# Shaping a nanobody against a RelE/ParE family toxin

A tyrosine on a surface loop stands out at this binding site, with nanobody side chains gathered around it and leucines and charged residues nearby. It belongs to the target, a RelE/ParE family toxin from a type II toxin-antitoxin system. The structures and binding effects described here may be plausible, but all are computed rather than measured.

Target sequence: MTYQVRYEREAQKALKKMDKFQAKVILNWIEKKLVGTDDPRRYGKGLTANKSGYWRYRVGAYRIIADISEQEVTILILSIGHRSEVYK

Starting nanobody: EVKLVESGGGLVQPGGSLRLSCAASGSIFRFFAIGWYRQTPGKQRDLVADISVVGYTKYGDSVKGRFTISRDNTKNTVYLQMNSLKPEDTAVYYCYGETYDETAYWGQGTQVTVSS

Modelled complex:
């Protein structure tokens, strides 16, 4: 089975707000590594060893936070942020 | 330095309710995800509920429909409303959070006991 990728509204906002070249690098990475994958956990790491939390991918200094659903065969991109980013 | 402090645990009868609180000593917006895990003796910590910085929620299968996670960004606090409690929900409940710089924070834990 092959996974599809969807973007939550906050992730879309983050891509629009960041440097255009950096956004393109991130989107290209997602397209090449995640869209259509049969192993959404090949890259990245989970918060805990039991993989029950969110999944995290790294593209340069950016982190992509995702929720992986085996039932829907979907990687939902929840947020994208710089590793040094502090909200508010 | 950020600390997570749990409160609201205790003894409750089956069918009862409790609300757990997790207060951050700093800005809760540092966490891309914050939530609750629970642990019984001799077992690994299992996800109870998790809420993202944008409000998306995730629940463990055994608590879906009974527990509700929420966040109050003005109070830097996350809540876990636990309804229809069962003896199987007896555990130490840990608040946790992870930041974009890959630092994970764990609270000290609060005991929840569901017993007659």
């Amino acid at each position: 089975m092959t996974y599809q990728v969807r973007y939550e509204r906050e992730a879309q906002k983050a891509l629009k707000k960041m440097d255009k070249f950096q956004a393109k690098v991130i989107l290209n990475w997602i397209e090449k590594k995640l869209v259509g994958t049969d192993d959404p956990r090949r890259y990245g790491k989970g918060l805990t060893a039991n993989k029950s939390g969110y999944w995290r991918y790294r593209v340069g200094a950016y982190r992509i936070i995702a929720d992986i659903s085996e039932q829907e065969v979907t990687i939902l991109i929840l947020s994208i942020g710089h590793r040094s980013e502090v909200y508010k | 330095e950020v600390k997570l402090v749990e409160s609201g645990g205790g003894l409750v009868q089956p069918g009862g309710s409790l609300r757990l609180s997790c207060a951050a000593s700093g800005s809760i917006f540092r966490f891309f995800a914050i939530g609750w895990y629970r642990q019984t003796p001799g077992k690994q910590r299992d996800l109870v509920a998790d809420i993202s910085v944008v409000g998306y929620t995730k629940y463990g299968d055994s608590v879906k429909g009974r527990f509700t996670i929420s966040r109050d960004n003005t109070k830097n606090t996350v809540y876990l409303q636990m309804n229809s409690l069962k003896p199987e929900d007896t555990a130490v409940y840990y608040c946790y959070g992870e930041t974009y710089d890959e630092t994970a924070y764990w609270g000290q834990g609060t005991q929840v006991t569901v017993s007659s």

Numbering runs sequentially along each chain, without an antibody numbering scheme. Every replacement is in the binder, and each variant is compared with the working design, the best so far.

## V53D

What happens when aspartate replaces the binder's V53, a CDR2 residue with no steady target contact?

The replacement is predicted to be neutral and is not kept. D53 only grazes target S79, so the position probably contributes little.

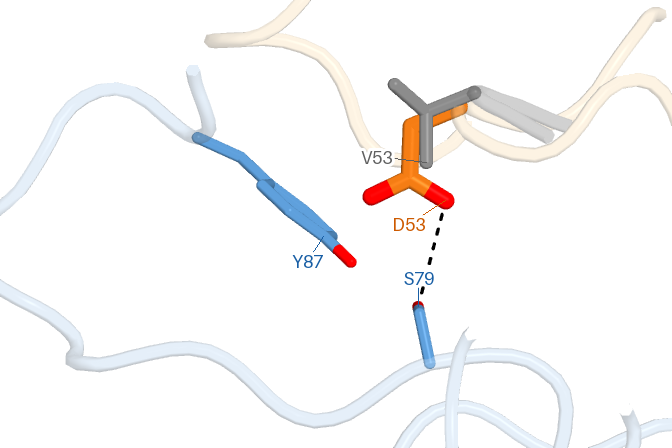
V53D near target S79 and Y87, with the old side chain gray, the new one orange and target residues blue. Only one of the repeated predictions is pictured each time, with dashes for its possible hydrogen bonds; the description keeps to bonds found in a majority of the models.

## F29H, V53D, K58R and Y100L

In CDR1, F29 rests on target Y87, while V53 is free. K58 in CDR2 lies against target Y54, hydrogen-bonds to the S52 and G53 backbone and forms a salt bridge with D67. Y100 in CDR3 contacts target I65, G81 and Y87 and hydrogen-bonds to S79. How do these four replacements fare?

The predicted effect is strongly positive, and this becomes the working design. Binder R58 keeps the salt bridge and adds a hydrogen bond to target Y54. L100 meets target R63 and makes a backbone hydrogen bond to R56, while H29 and D53 make little or no contact. Binder F32 gains target Y54 and L78. Arginine's broad, hydrogen-bonding tip may help, but no replacement can be credited alone.

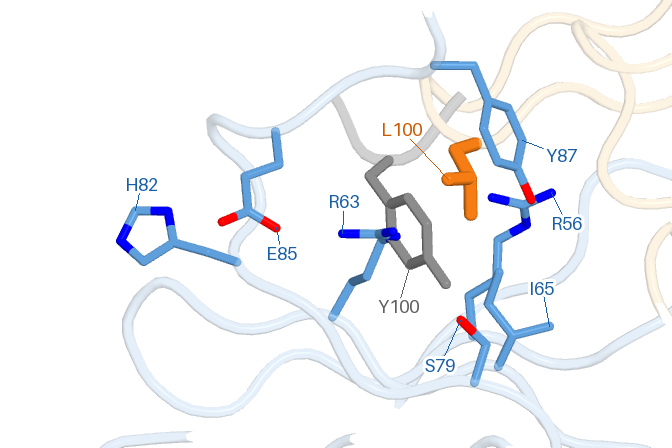
Y100L among target R56, R63, I65, S79 and Y87.

## V54I

The binder's V54, in CDR2, lies against target E10 on a helix. Does one more carbon matter?

The modelled interface improves, and I54 is kept. It still touches target E10 and, in later models, L78 too, so the longer side chain may fill the space better.

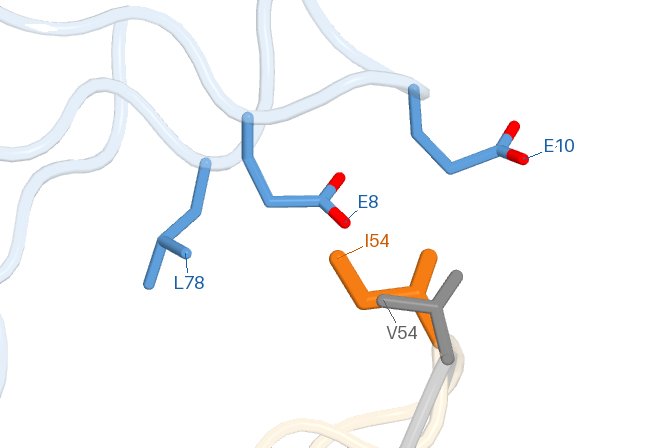
V54I beside target E8, E10 and L78.

## Y56G, R58L, Y96M and E102L

Binder Y56, in CDR2, covers target Y54, L76 and L78 and hydrogen-bonds to D67, which binder R58 also engages. In CDR3, Y96 touches target T48, and E102 forms salt bridges with target K45 and R58. What follows from replacing all four?

The variant is far less likely to bind, by the model, and is dropped. It has no reliable placement on the target. Losing two rings and several charge pairs could explain this.

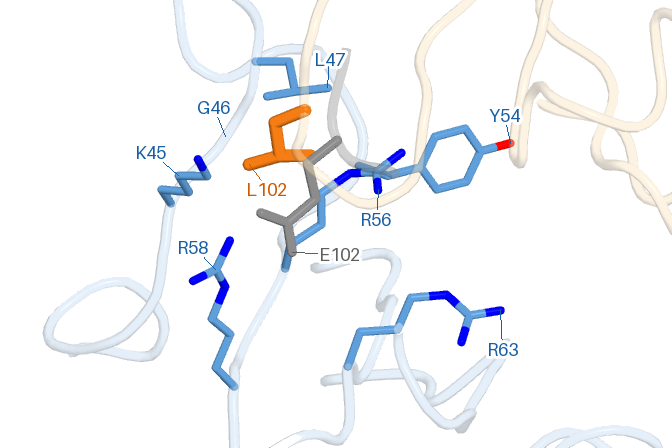
E102L overlaid on the working design's pose, near target K45, R56 and R58.

## R58K and L100Y

Binder R58 contacts target S52, G53, Y54 and D67, while L100 lies on target R63 and V86. What does restoring both original residues do?

The modelled interface deteriorates sharply, so the pair is rejected. K58 retains the salt bridge but loses target G53, and Y100 contacts target R63, S79, G81 and R83. Binder F32 leaves target Y54 and L78, suggesting a poorer central fit that either replacement could cause.

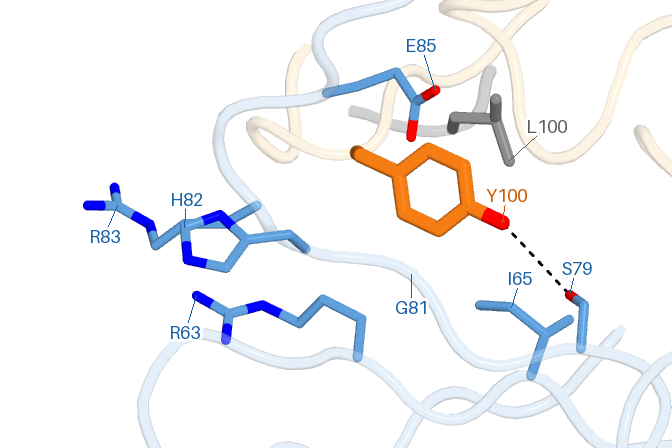
L100Y near target R63, S79, G81 and R83.

## L100Y and T103E

Binder L100 still touches target R63 and V86, and T103 in CDR3 only brushes target L47. How does tyrosine fare alongside a new glutamate?

The pair is predicted to be beneficial and joins the working design. Y100 now spreads across target R63, I65, V86, Y87 and K88, with a backbone hydrogen bond to R63. E103 hardly touches the target. This points toward R58K as the previous variant's liability, although T103E may also matter.

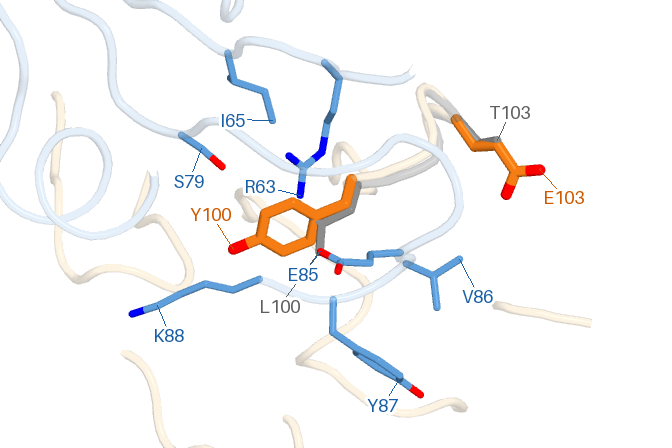
L100Y and T103E with target R63, I65, V86, Y87 and K88.

## R30T, I54V, R58Y and E102D

Binder R30, in CDR1, leans on target Y87, and I54 on E10 and L78. Binder R58 pairs with target D67, and E102 with target K45 and R58. What is the effect of three shorter side chains and a tyrosine?

The predicted effect is strongly negative, with no dependable pose, and nothing is kept. Tyrosine cannot form the salt bridge, and the shorter residues may fall short of their partners.

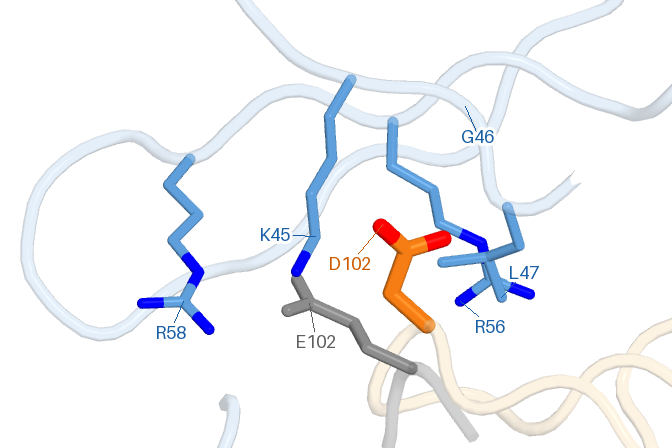
E102D overlaid on the working design's pose, near target K45, R56 and R58.

## I54N and D101P

Binder I54 touches target E10 and L78, and D101 in CDR3 touches target V86. How do asparagine and proline compare?

They are predicted to be highly deleterious and are discarded. The model cannot place this variant confidently. Asparagine may suit the leucine contact poorly, or proline may distort CDR3.

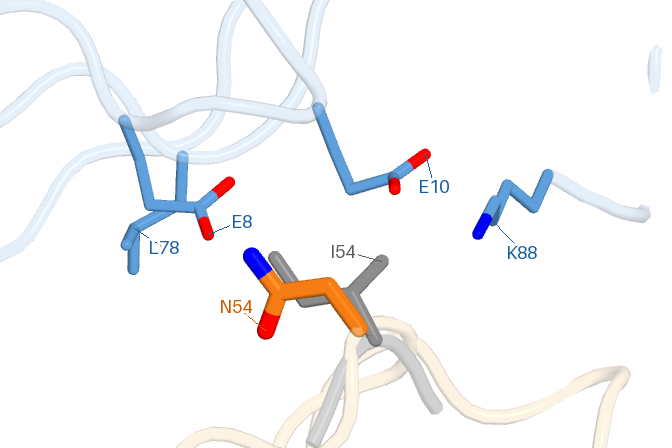
I54N overlaid on the working design's pose, near target E8, E10 and L78.

## R58L

Binder R58 hydrogen-bonds to target Y54 and the S52 backbone, lies against G53 and pairs with D67. What does leucine alone do here?

By the model, the variant is much less likely to bind, and arginine stays. No convincing pose emerges. Leucine offers neither charge nor side-chain hydrogen bonds, which this polar pocket appears to need.

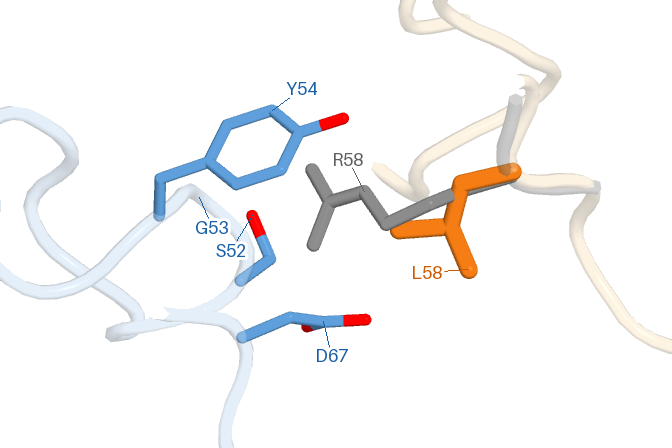
R58L overlaid on the working design's pose, with target S52, G53, Y54 and D67.

## R30M, F32N, E98V and Y100F

In CDR1, R30 touches target Y87, and F32 sits among Y54, I65, L78 and S79. In CDR3, E98 touches target L47 and pairs with R56, while Y100 spans target R63, I65 and V86 through K88. How does this combination fare?

Its predicted effect is heavily negative, leaving the pose uncertain and the working design unchanged. Losing the F32 ring or the E98 charge is a plausible cause, though neither is isolated.

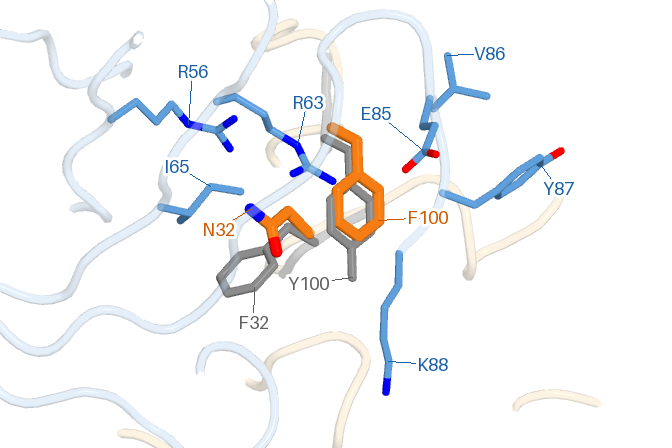
Y100F and F32N overlaid on the working design's pose, near target R56, R63, I65 and Y87.

## E102Y

Binder E102 forms salt bridges with target K45 and R58. What happens with a neutral ring instead?

The modelled interface deteriorates, so glutamate remains. Y102 lies against target K45, R56, R58 and R63 and hydrogen-bonds to the Y57 backbone. On this positive patch, wider contact apparently does not compensate for lost charge pairing.

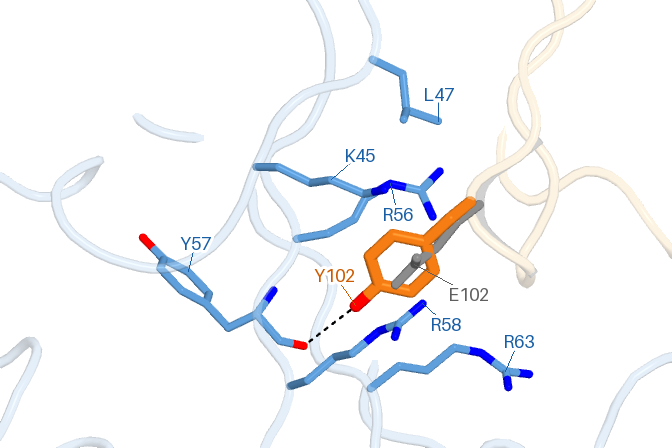
E102Y among target K45, R56, Y57, R58 and R63.

## F32W, R58V, E98Q and D101F

Binder F32 nestles by target Y54, I65 and L78, and D101 touches V86. Binder R58 and E98 pair with target D67 and R56, respectively. What do larger rings and fewer charges bring?

The set is predicted to be severely deleterious, gives no trustworthy pose and is dropped. Removing the binder's R58 may suffice to explain this, so little can be concluded about the rings.

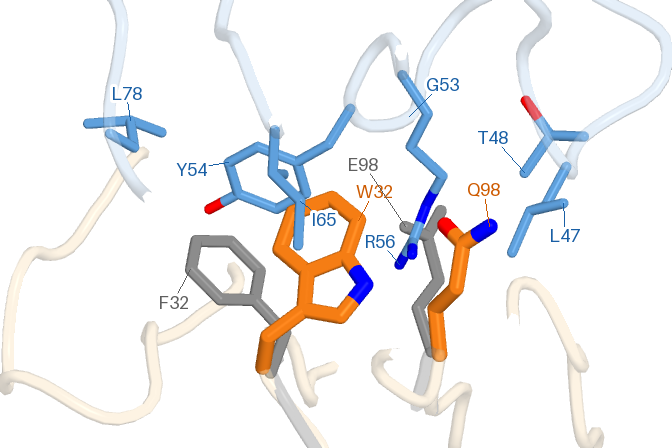
F32W and E98Q overlaid on the working design's pose, near target L47, Y54, R56 and I65.

## Y56R

Binder Y56 covers target Y54, L76 and L78 and hydrogen-bonds to D67. How does arginine compare beside that acid?

The predicted effect is strongly negative, and tyrosine stays. The arginine forms a salt bridge with target D67 and keeps L78, but loses Y54 and L76. Binder I54 also loses target L78. The ring's nonpolar coverage seems worth more than another charge pair.

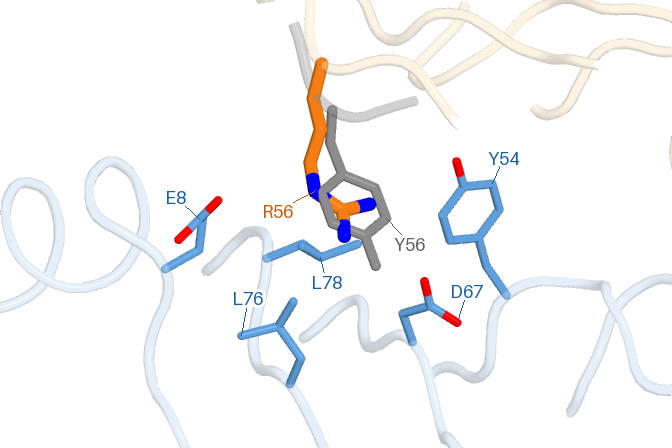
Y56R with target Y54, D67, L76 and L78.

## A33L, I54K, Y96R and D101Y

Binder A33, in CDR1, touches target Y54. I54 contacts target E10 and L78, Y96 contacts T48, and D101 contacts V86. What comes of these four replacements?

The model finds binding far less likely, with no secure placement, and none is retained. Leucine may crowd target Y54, and added positive charge may suit this arginine-rich site poorly.

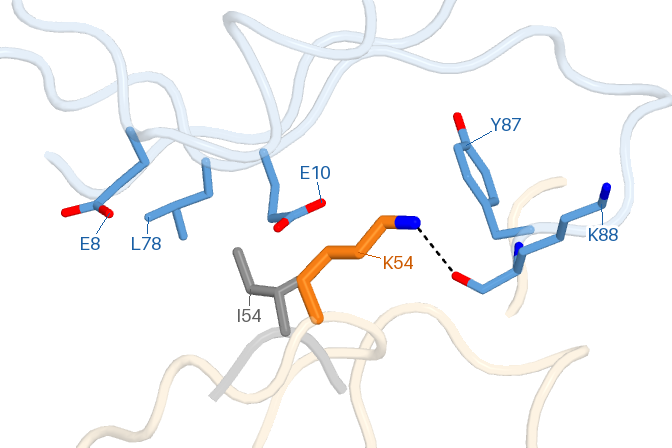
I54K near target E8, E10 and L78.

## Y56H and Y96F

Binder Y56 contacts target Y54, D67, L76 and L78, while Y96 rests on target T48. How do other rings perform?

The pair is predicted to be very deleterious and is set aside, with its pose unresolved. Smaller, more polar histidine may cover the leucines poorly, though Y96F could contribute.

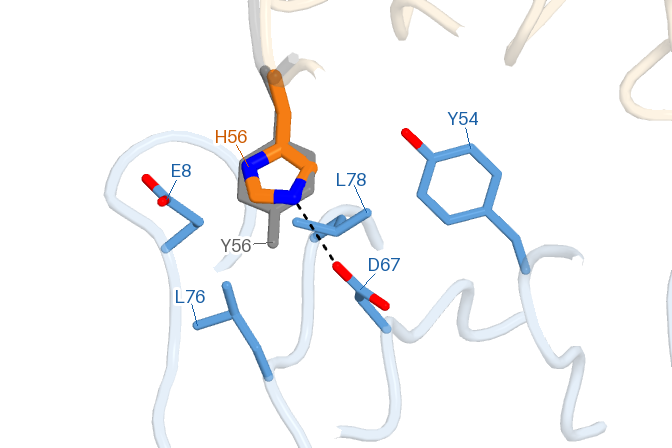
Y56H overlaid on the working design's pose, near target Y54, D67, L76 and L78.

## S27E

The binder's S27, in CDR1, only skims target Y87. What does a negative charge do here?

The predicted effect is negligible, so serine stays. E27 has no lasting target contact, consistent with a peripheral position.

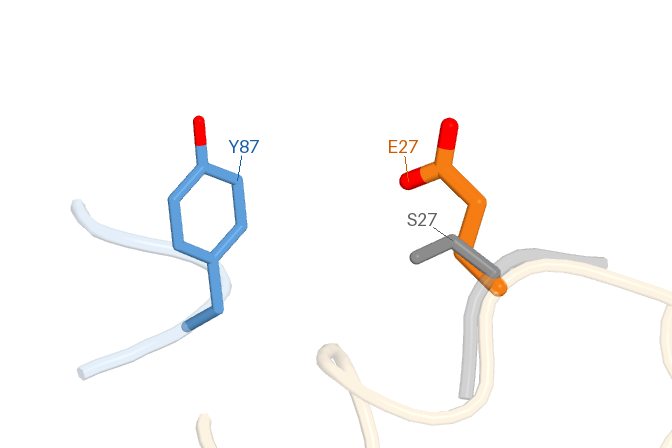
S27E near target Y87.

## F32T and A104K

Binder F32 contacts target Y54, I65, L78 and S79, and A104 in CDR3 touches target L47. How do threonine and lysine fare?

The variant is much less likely to bind, by the model, and is not kept. Its position on the target is unclear. Threonine may leave a cavity, or lysine may fit badly against the leucine.

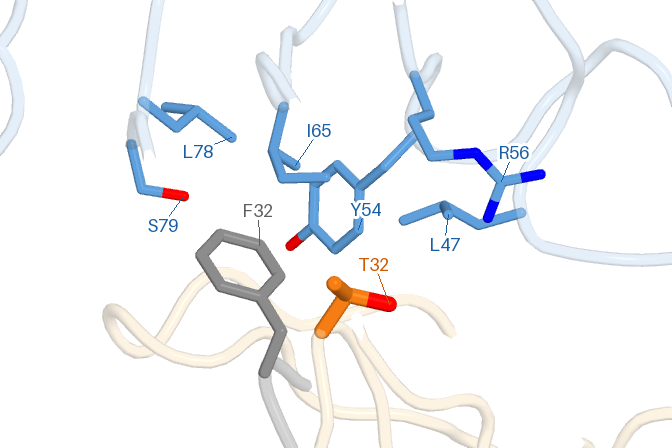
F32T overlaid on the working design's pose, with target L47, Y54, I65 and L78.

## What the target favors

The best design carries F29H, V53D, V54I, K58R and T103E, with position 100 back to tyrosine. It has a confidently modelled interface and is predicted to be far more likely to bind than the starting nanobody.

Final nanobody: EVKLVESGGGLVQPGGSLRLSCAASGSIHRFFAIGWYRQTPGKQRDLVADISDIGYTRYGDSVKGRFTISRDNTKNTVYLQMNSLKPEDTAVYYCYGETYDEEAYWGQGTQVTVSS

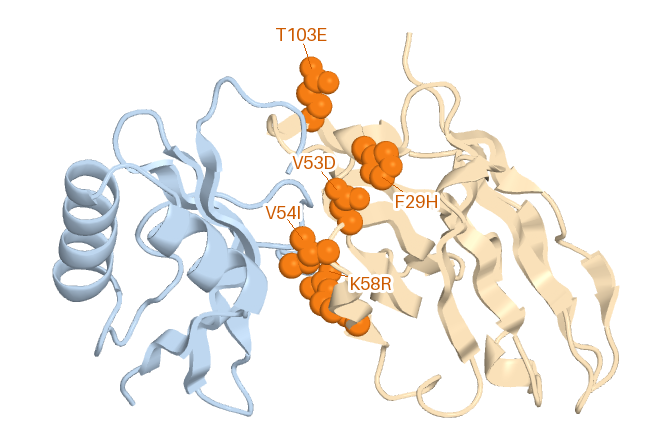
The whole final complex, with the target pale blue, the binder pale orange and side chains that differ from the start as orange spheres.

The predictions favor a binder that surrounds target Y54. Single replacements support arginine at binder position 58 for the polar pocket by target D67, tyrosine at 56 over target L76 and L78, isoleucine at 54 by target E10, and glutamate at 102 facing target K45 and R58.

Evidence from combined replacements is less certain, but favors keeping binder F32 on the nonpolar patch, a small A33 against target Y54, E98 opposite target R56, and Y100 along target V86 to K88. Binder positions 27 and 53 appear to tolerate an acid without gaining from it.

The predictions argue against shrinking the central rings, removing established salt bridges, or giving up nonpolar coverage for a new charge pair.